# Minibinder mutations against a zinc ribbon domain-containing protein

The target was a zinc ribbon domain-containing protein from Candidatus Jordarchaeia archaeon.

Target sequence: MSELRWLGEFDDVDLSEEEFLDLIEEVISNLGFIVVKKDWEEGRILISQKLCYAHSVGSLTFKKDKKHVSITISYEITPYYQNGEINKEAFESEKAKIKDSWKNLCTMIHTLFSRGFTPIPRSKASFCPFCGMEIDWDSRFCKYCGEKLK

Starting binder: NKISKEEKKRAIDIVKDFAAELYEEYLKAENKLEIGKEIIHKLHVLVVYLRKETGGDKEVLKETKEIMREVVKKMGNEELEKEAENYLLSL

Predicted complex (target, then binder):
């Protein structure tokens, strides 16, 4: 199993809570994730991807206080057995595809909530919003995925 | 590392409540085979999520897997039972 945790914080999200949630659901669905269970009272949504030999199980959690939003995305990848057997080569190949999909989710969320935002947030700058790897808070580019941070 | 009795019960109850909700959707569905497969997938996702949240607690995993089996057995469809067992092998 593989696990990734991504954390994003945004200071000037000028959306109502309803508008924010609608946008999040739209992004999740447009990227091909399956919405499994919504628990908006806990600020959480369970989502998944299902391929032939690998599945992902993950969650997006958020805290919104007026215009400030923090978002945590985490996931785990599990094998899917075919006829009672695991195909390790297919699982590893599909695991890579799943990781790319979760990266795209994180990237899209970052792009959406960073658009039109000028201040550079410092509170959670220790993790890349695109790939989730720990990085220096003052990085201009993520040294792991290459995405522009500032 | 070790979760309280109350935390175990809460995790198990979350799966029970969700399974009951999904079974009501199953009973209303016109395409029961398709809906049943979707329900099995959703239950599997919740069980995997709670396995992570409870640190792999054996009692929670055992009980939540059993809830999934019992709901699928109530559906009374051999194809859905086979589908569920493919998911359960990953747990």
């Amino acid at each position: 199993m593989s696990e990734l945790r991504w954390l994003g914080e945004f200071d000037d999200v000028d959306l109502s809570e309803e508008e924010f949630l609608d946008l999040i659901e739209e992004v999740i669905s447009n990227l091909g994730f399956i919405v499994v269970k919504k628990d908006w009272e806990e600020g959480r949504i369970l989502i998944s991807q299902k391929l032939c030999y690998a599945h992902s199980v993950g969650s997006l959690t958020f805290k919104k206080d007026k215009k400030h939003v923090s978002i945590t995305i985490s996931y785990e990848i599990t094998p899917y057995y075919q006829n009672g057997e695991i195909n390790k080569e297919a699982f590893e190949s599909e695991k890579a595809k799943i990781k790319d999909s979760w990266k795209n989710l994180c990237t899209m969320i970052h792009t959406l909530f960073s658009r039109g935002f000028t201040p550079i947030p410092r509170s959670k700058a220790s993790f890349c919003p695109f790939c989730g790897m720990e990085i220096d808070w003052d990085s201009r580019f993520c040294k792991y995925c290459g995405e522009k941070l500032k | 590392n070790k979760i309280s009795k109350e935390e175990k019960k809460r995790a198990i109850d979350i799966v029970k409540d969700f399974a009951a909700e999904l079974y009501e959707e199953y009973l209303k569905a016109e395409n029961k085979l398709e809906i049943g497969k979707e329900i099995i997938h959703k239950l599997h996702v919740l069980v995997v999520y709670l396995r992570k949240e409870t640190g792999g607690d054996k009692e929670v995993l055992k009980e939540t897997k059993e809830i999934m089996r019992e709901v699928v057995k109530k559906m009374g469809n051999e194809e859905l039972e086979k589908e569920a067992e493919n998911y359960l092998l990953s747990l």

None of these binders was made or assayed, and all structures and binding outcomes are computed predictions.

## L89T

Leu89, in the binder's fourth helix, rested against Tyr81 and Gly84 in a target loop. With threonine there, the variant underperformed the starting design by a wide margin in silico. It could not be placed reliably on the target. Threonine is shorter, more polar and less suited to a helix, so it may have failed to cover the loop as leucine had.

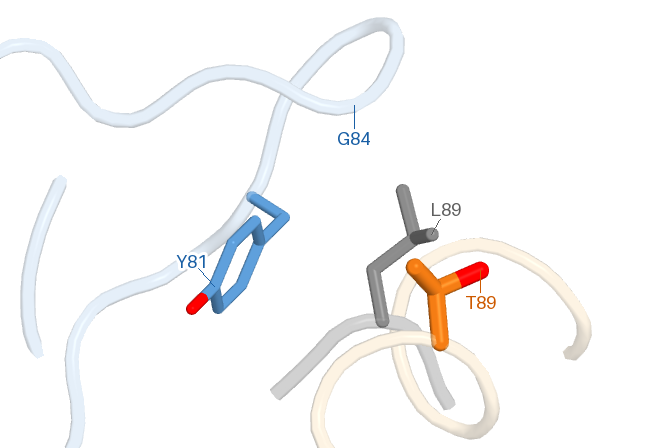
L89T beside target Tyr81 and Gly84, with the old side chain in gray, the new one in orange and target residues in blue. Throughout, dashed lines are the polar contacts of just the one model drawn; the discussion ignores those that don't recur across predictions.

## K42A

Lys42, in the binder's second helix, lay against Val36 on a target strand. The alanine variant fell far short of the current lead, still the starting design, in silico. No dependable binding geometry emerged. Lysine's long hydrocarbon stem can shield a nonpolar neighbor, and alanine probably could not reach far enough to do the same.

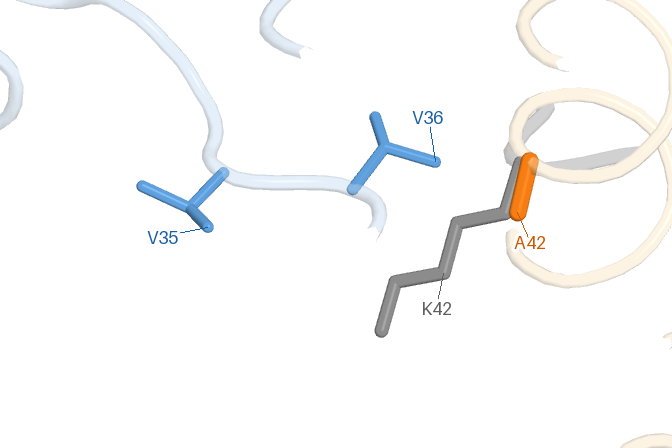
K42A shown with target Val35 and Val36.

## Y49L

Binder Tyr49, also in the second helix, contacted target Arg44 and Leu46 and formed a hydrogen bond with the arginine. In silico, the leucine variant underperformed badly. Its position on the target was uncertain. Leucine offers neither a hydroxyl nor a flat ring, suggesting that hydrophobicity alone was not enough here.

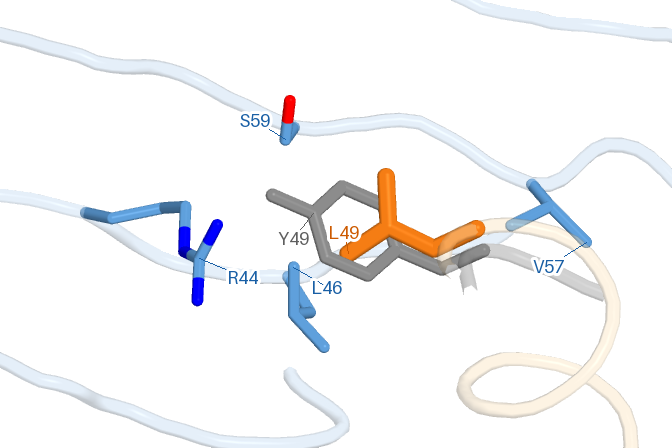
Y49L shown with target Arg44, Leu46, Val57 and Ser59.

## E38L

Glu38, in the binder's second helix, had no consistent contact with the target. The leucine variant outperformed the starting design in silico and became the current lead.

Leu38 only grazed target Ile34, but binder His41 and His44 now both met target His55, and binder Tyr49 reached target Ser59. A nonpolar, helix-friendly residue may have let the whole helix settle more closely against the strands.

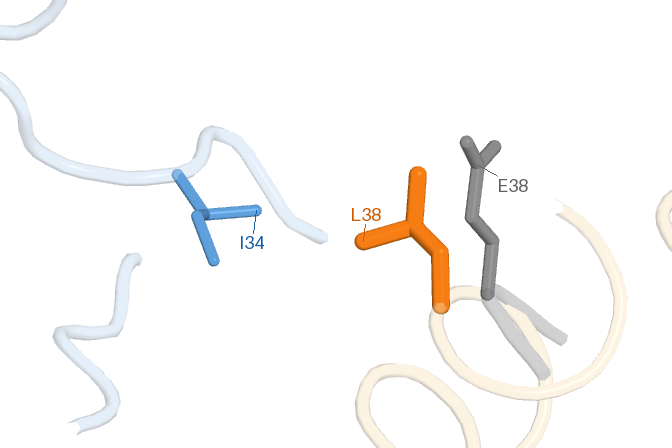
E38L shown with target Ile34.

## F18A/L46Q/L89M

Binder Phe18, in the first helix, covered target Val36 and Lys37. Binder Leu46, in the second, also touched Lys37, while Leu89 sat against the target's Tyr81 and Gly84. Mutated together, they gave a variant that heavily underperformed the current lead in silico.

The resulting complex was too uncertain to interpret. Removing a ring and adding a polar group around Lys37 could have disrupted that patch, but the effect of each mutation could not be separated.

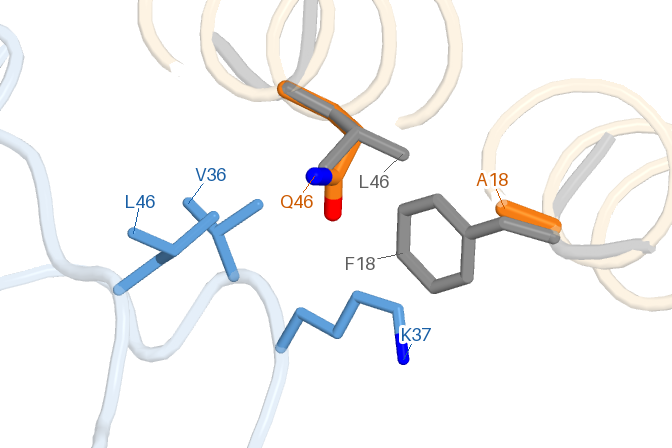
L46Q and F18A near target Val36, Lys37 and Leu46, with the variant laid onto the earlier design's pose.

## I14E

Ile14, in the binder's first helix, made only glancing contact with target Lys37. Glutamate at this position outperformed isoleucine in silico, and the variant, which retained E38L, took over as the current lead.

Glu14 lay along Lys37 and formed salt bridges with both it and target Arg44. This charge pairing apparently outweighed the proximity of the target's negatively charged Asp39 and the loss of the hydrogen bond from binder Tyr49 to Arg44.

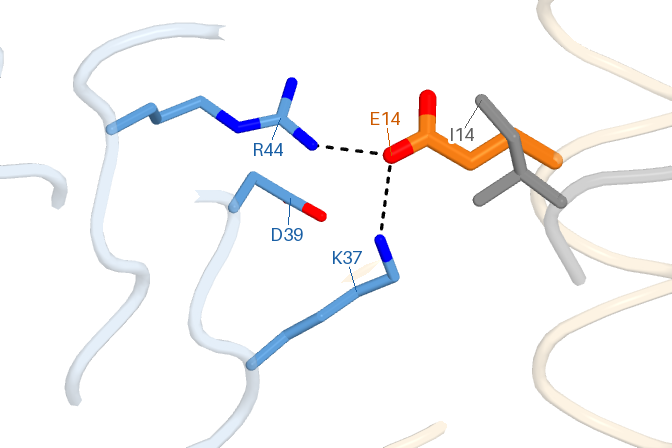
I14E shown with target Lys37, Asp39 and Arg44.

## I67A

Ile67 belonged to the binder's third helix and had no lasting contact with the target. Shortening it to alanine made the design underperform severely in silico.

Ala67 did not engage the target either, yet the binder shifted. Its His41, Tyr49 and Asn86 lost touch with target His55, Ser59 and Tyr80, respectively. Ile67 may have supported the helical bundle that held these residues in place.

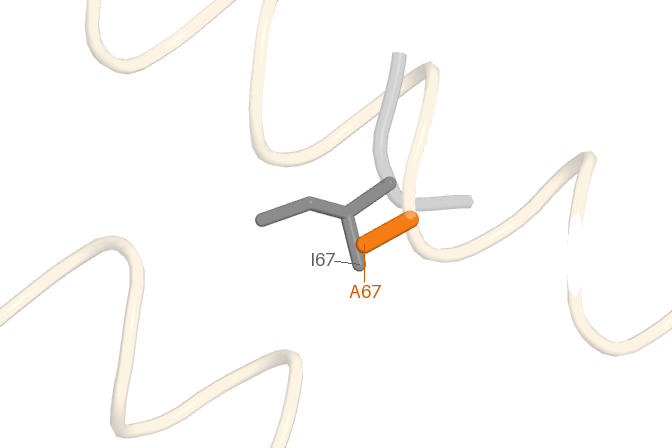
I67A, with no target residue close enough to be drawn.

## S90A

Ser90, near the end of the binder's fourth helix, touched target Tyr81. The alanine variant performed about as well as the current lead in silico and was not carried forward.

Ala90 brushed target Pro79 and Tyr81, and binder His44 gained a hydrogen bond to target His55. The serine hydroxyl therefore seemed dispensable.

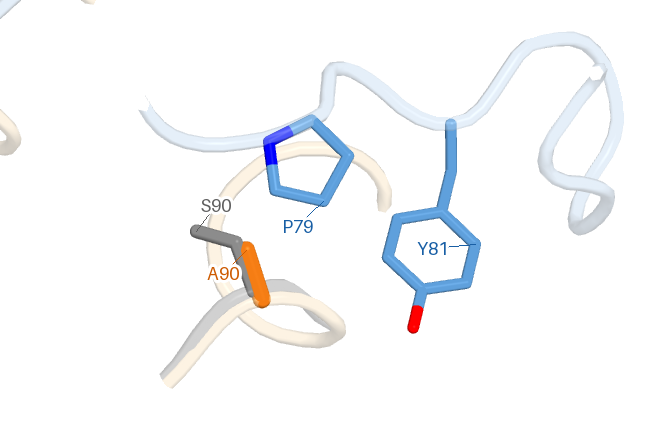
S90A shown with target Pro79 and Tyr81.

## N86K

Binder Asn86, in the fourth helix, nestled against target Tyr80 and Tyr81 and hydrogen-bonded to the Tyr81 backbone. With lysine in its place, the variant underperformed in silico, and the current lead stood.

Lys86 still touched both tyrosines, but the backbone hydrogen bond was gone. Asparagine's short amide probably matched the spacing of this loop better than a long, flexible amine.

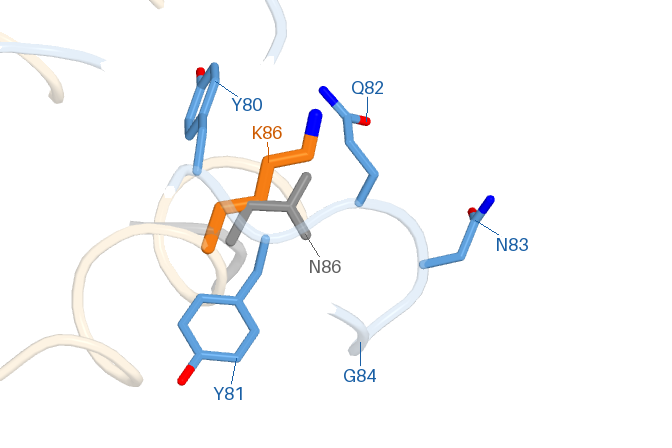
N86K beside the target loop from Tyr80 to Gly84.

## Y49R

In the current lead, binder Tyr49 lay across target Arg44, Leu46 and Ser59. Arginine at this position underperformed tyrosine by a large margin in silico.

No trustworthy arrangement of the complex was found. A positive charge beside target Arg44 may have been repelled, and the shared result with Y49L pointed to a need for the aromatic ring.

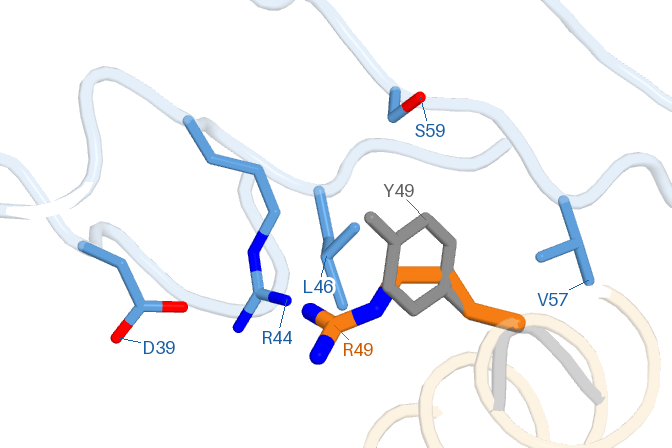
Y49R near target Asp39, Arg44, Leu46, Val57 and Ser59, with the variant laid onto the earlier design's pose.

## F18L

This variant put leucine in place of binder Phe18, which covered target Val36 and Lys37. In silico it trailed far behind the current lead.

The binder adopted a different pose, with Leu18 against target Arg115, outside the original site. The larger, flatter phenylalanine was probably needed to hold the first helix over Val36 and the stem of Lys37.

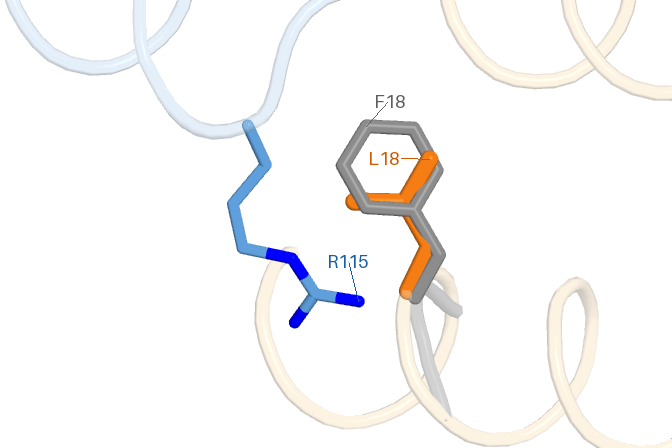
F18L near target Arg115, with the old binder laid onto the new pose.

## L89Y

Binder Leu89, still against target Tyr81 and Gly84, was changed to tyrosine. The variant neither outperformed nor underperformed the current lead appreciably in silico, and leucine was kept.

Tyr89 preserved both contacts, and binder Asn86 added a hydrogen bond to the backbone of target Asn83. Taken with L89T, this suggested that the position needed ample nonpolar surface, which either leucine or a ring could supply.

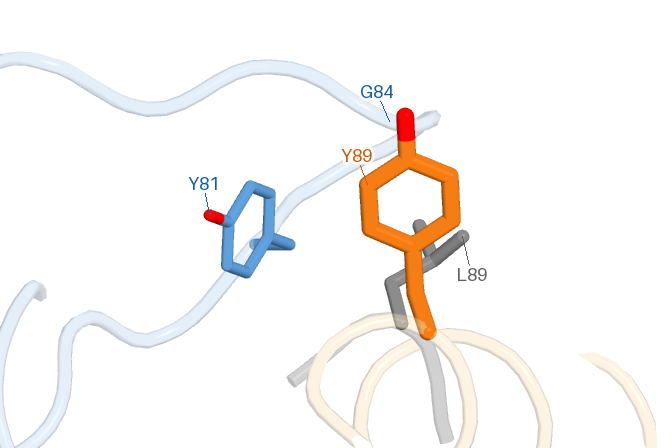
L89Y shown with target Tyr81 and Gly84.

## F18A/Y49F/L89E

These mutations replaced binder Phe18 (against target Val36 and Lys37), Tyr49 (against Arg44, Leu46 and Ser59) and Leu89 (against Tyr81 and Gly84). The combination greatly underperformed the current lead in silico.

Phe49 kept the tyrosine's contacts, whereas Ala18 had no steady partner and Glu89 retained only Tyr81. Binder Glu14 lost its salt bridge to target Arg44 and moved away from Asp39, and binder Leu46 left target Lys37. New contacts from binder His44 and Val45 evidently did not compensate. The pattern was consistent with loosening around the first helix, although no mutation could be blamed individually.

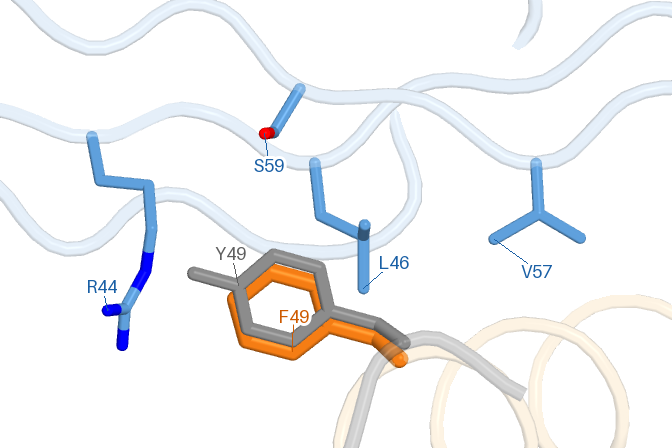
Y49F shown with target Arg44, Leu46, Val57 and Ser59.

## L46G

Binder Leu46, which leaned on target Lys37, was replaced with glycine. The design underperformed sharply in silico.

Its placement on the target was unresolved. Glycine removes the side chain and tends to destabilize helices, so either effect could have contributed. The earlier variant containing L46Q had also done poorly, though its other mutations clouded that comparison.

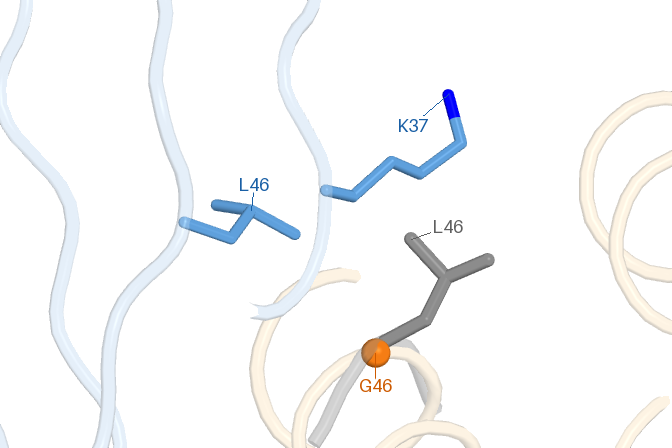
L46G near target Lys37 and Leu46, with the variant laid onto the earlier design's pose.

## E34A/K52G/A84L

Binder Glu34, in the second helix, and Ala84, in the fourth, had no regular target partners. Lys52, in the second helix, sat near the like-charged target Arg5 in the current lead. Changing all three produced a variant that outperformed that lead in silico and replaced it.

None of the new residues made a steady target contact. Elsewhere, binder His44 and Val48 gained contact with target Thr78, while binder Glu83 lost its salt bridge to target Lys50 and binder Ser90 left target Tyr81. Relief of charge repulsion or better packing within the binder may have helped, but the contacts did not identify a cause.

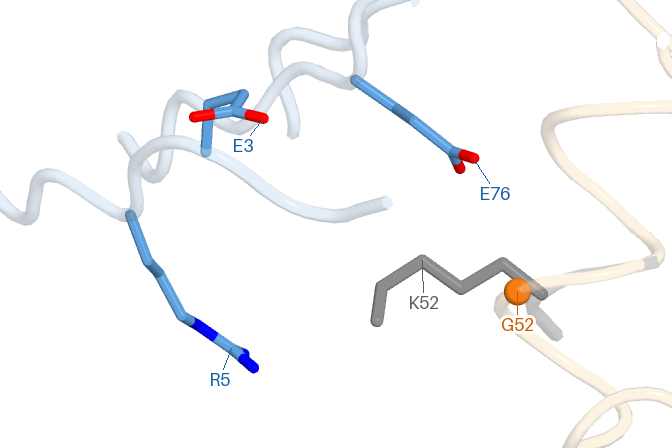
K52G shown with target Glu3, Arg5 and Glu76.

## Final design

The best design carried I14E/E34A/E38L/K52G/A84L. It far outperformed the starting binder in silico, and its interface was predicted with confidence.

Final sequence: NKISKEEKKRAIDEVKDFAAELYEEYLKAENKLAIGKLIIHKLHVLVVYLRGETGGDKEVLKETKEIMREVVKKMGNEELEKELENYLLSL

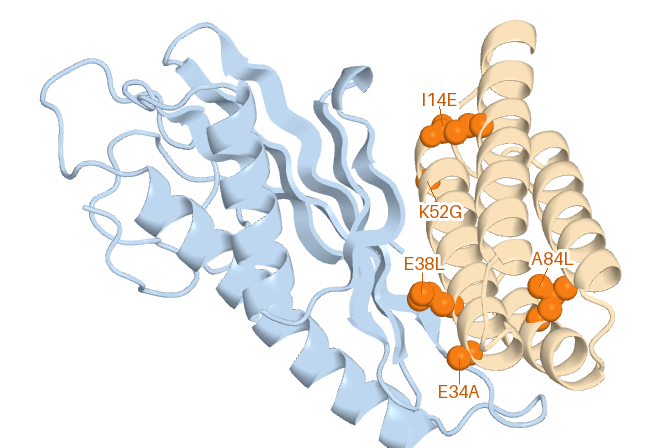
The final complex, with the target in pale blue, the binder in pale orange and side chains that differ from the start as orange spheres.

## What the predictions favored

On the target's strands, the predictions favored an acidic residue at binder position 14 to pair with Lys37 and Arg44. They also favored substantial side chains nearby: binder Phe18 over Val36 and Lys37, Lys42 along Val36, Leu46 against Lys37, and an aromatic ring at position 49 over target Arg44, Leu46 and Ser59. Leucine was preferred to glutamate at binder position 38.

Binder His41, Val45, Val48 and Arg51 also carried the modelled interface, with His41 hydrogen-bonded to target Ser48, the valines on target Val57, and Arg51 paired with target Glu76. These positions were never varied.

At the target loop around Tyr80 and Tyr81, the predictions favored asparagine at binder position 86 for backbone hydrogen bonding, and leucine or tyrosine at 89. Serine and alanine served equally at 90. They disfavored smaller side chains at binder positions 18, 42, 46 and 89, leucine or arginine at 49, lysine at 86, and trimming Ile67, even though it lay away from the interface.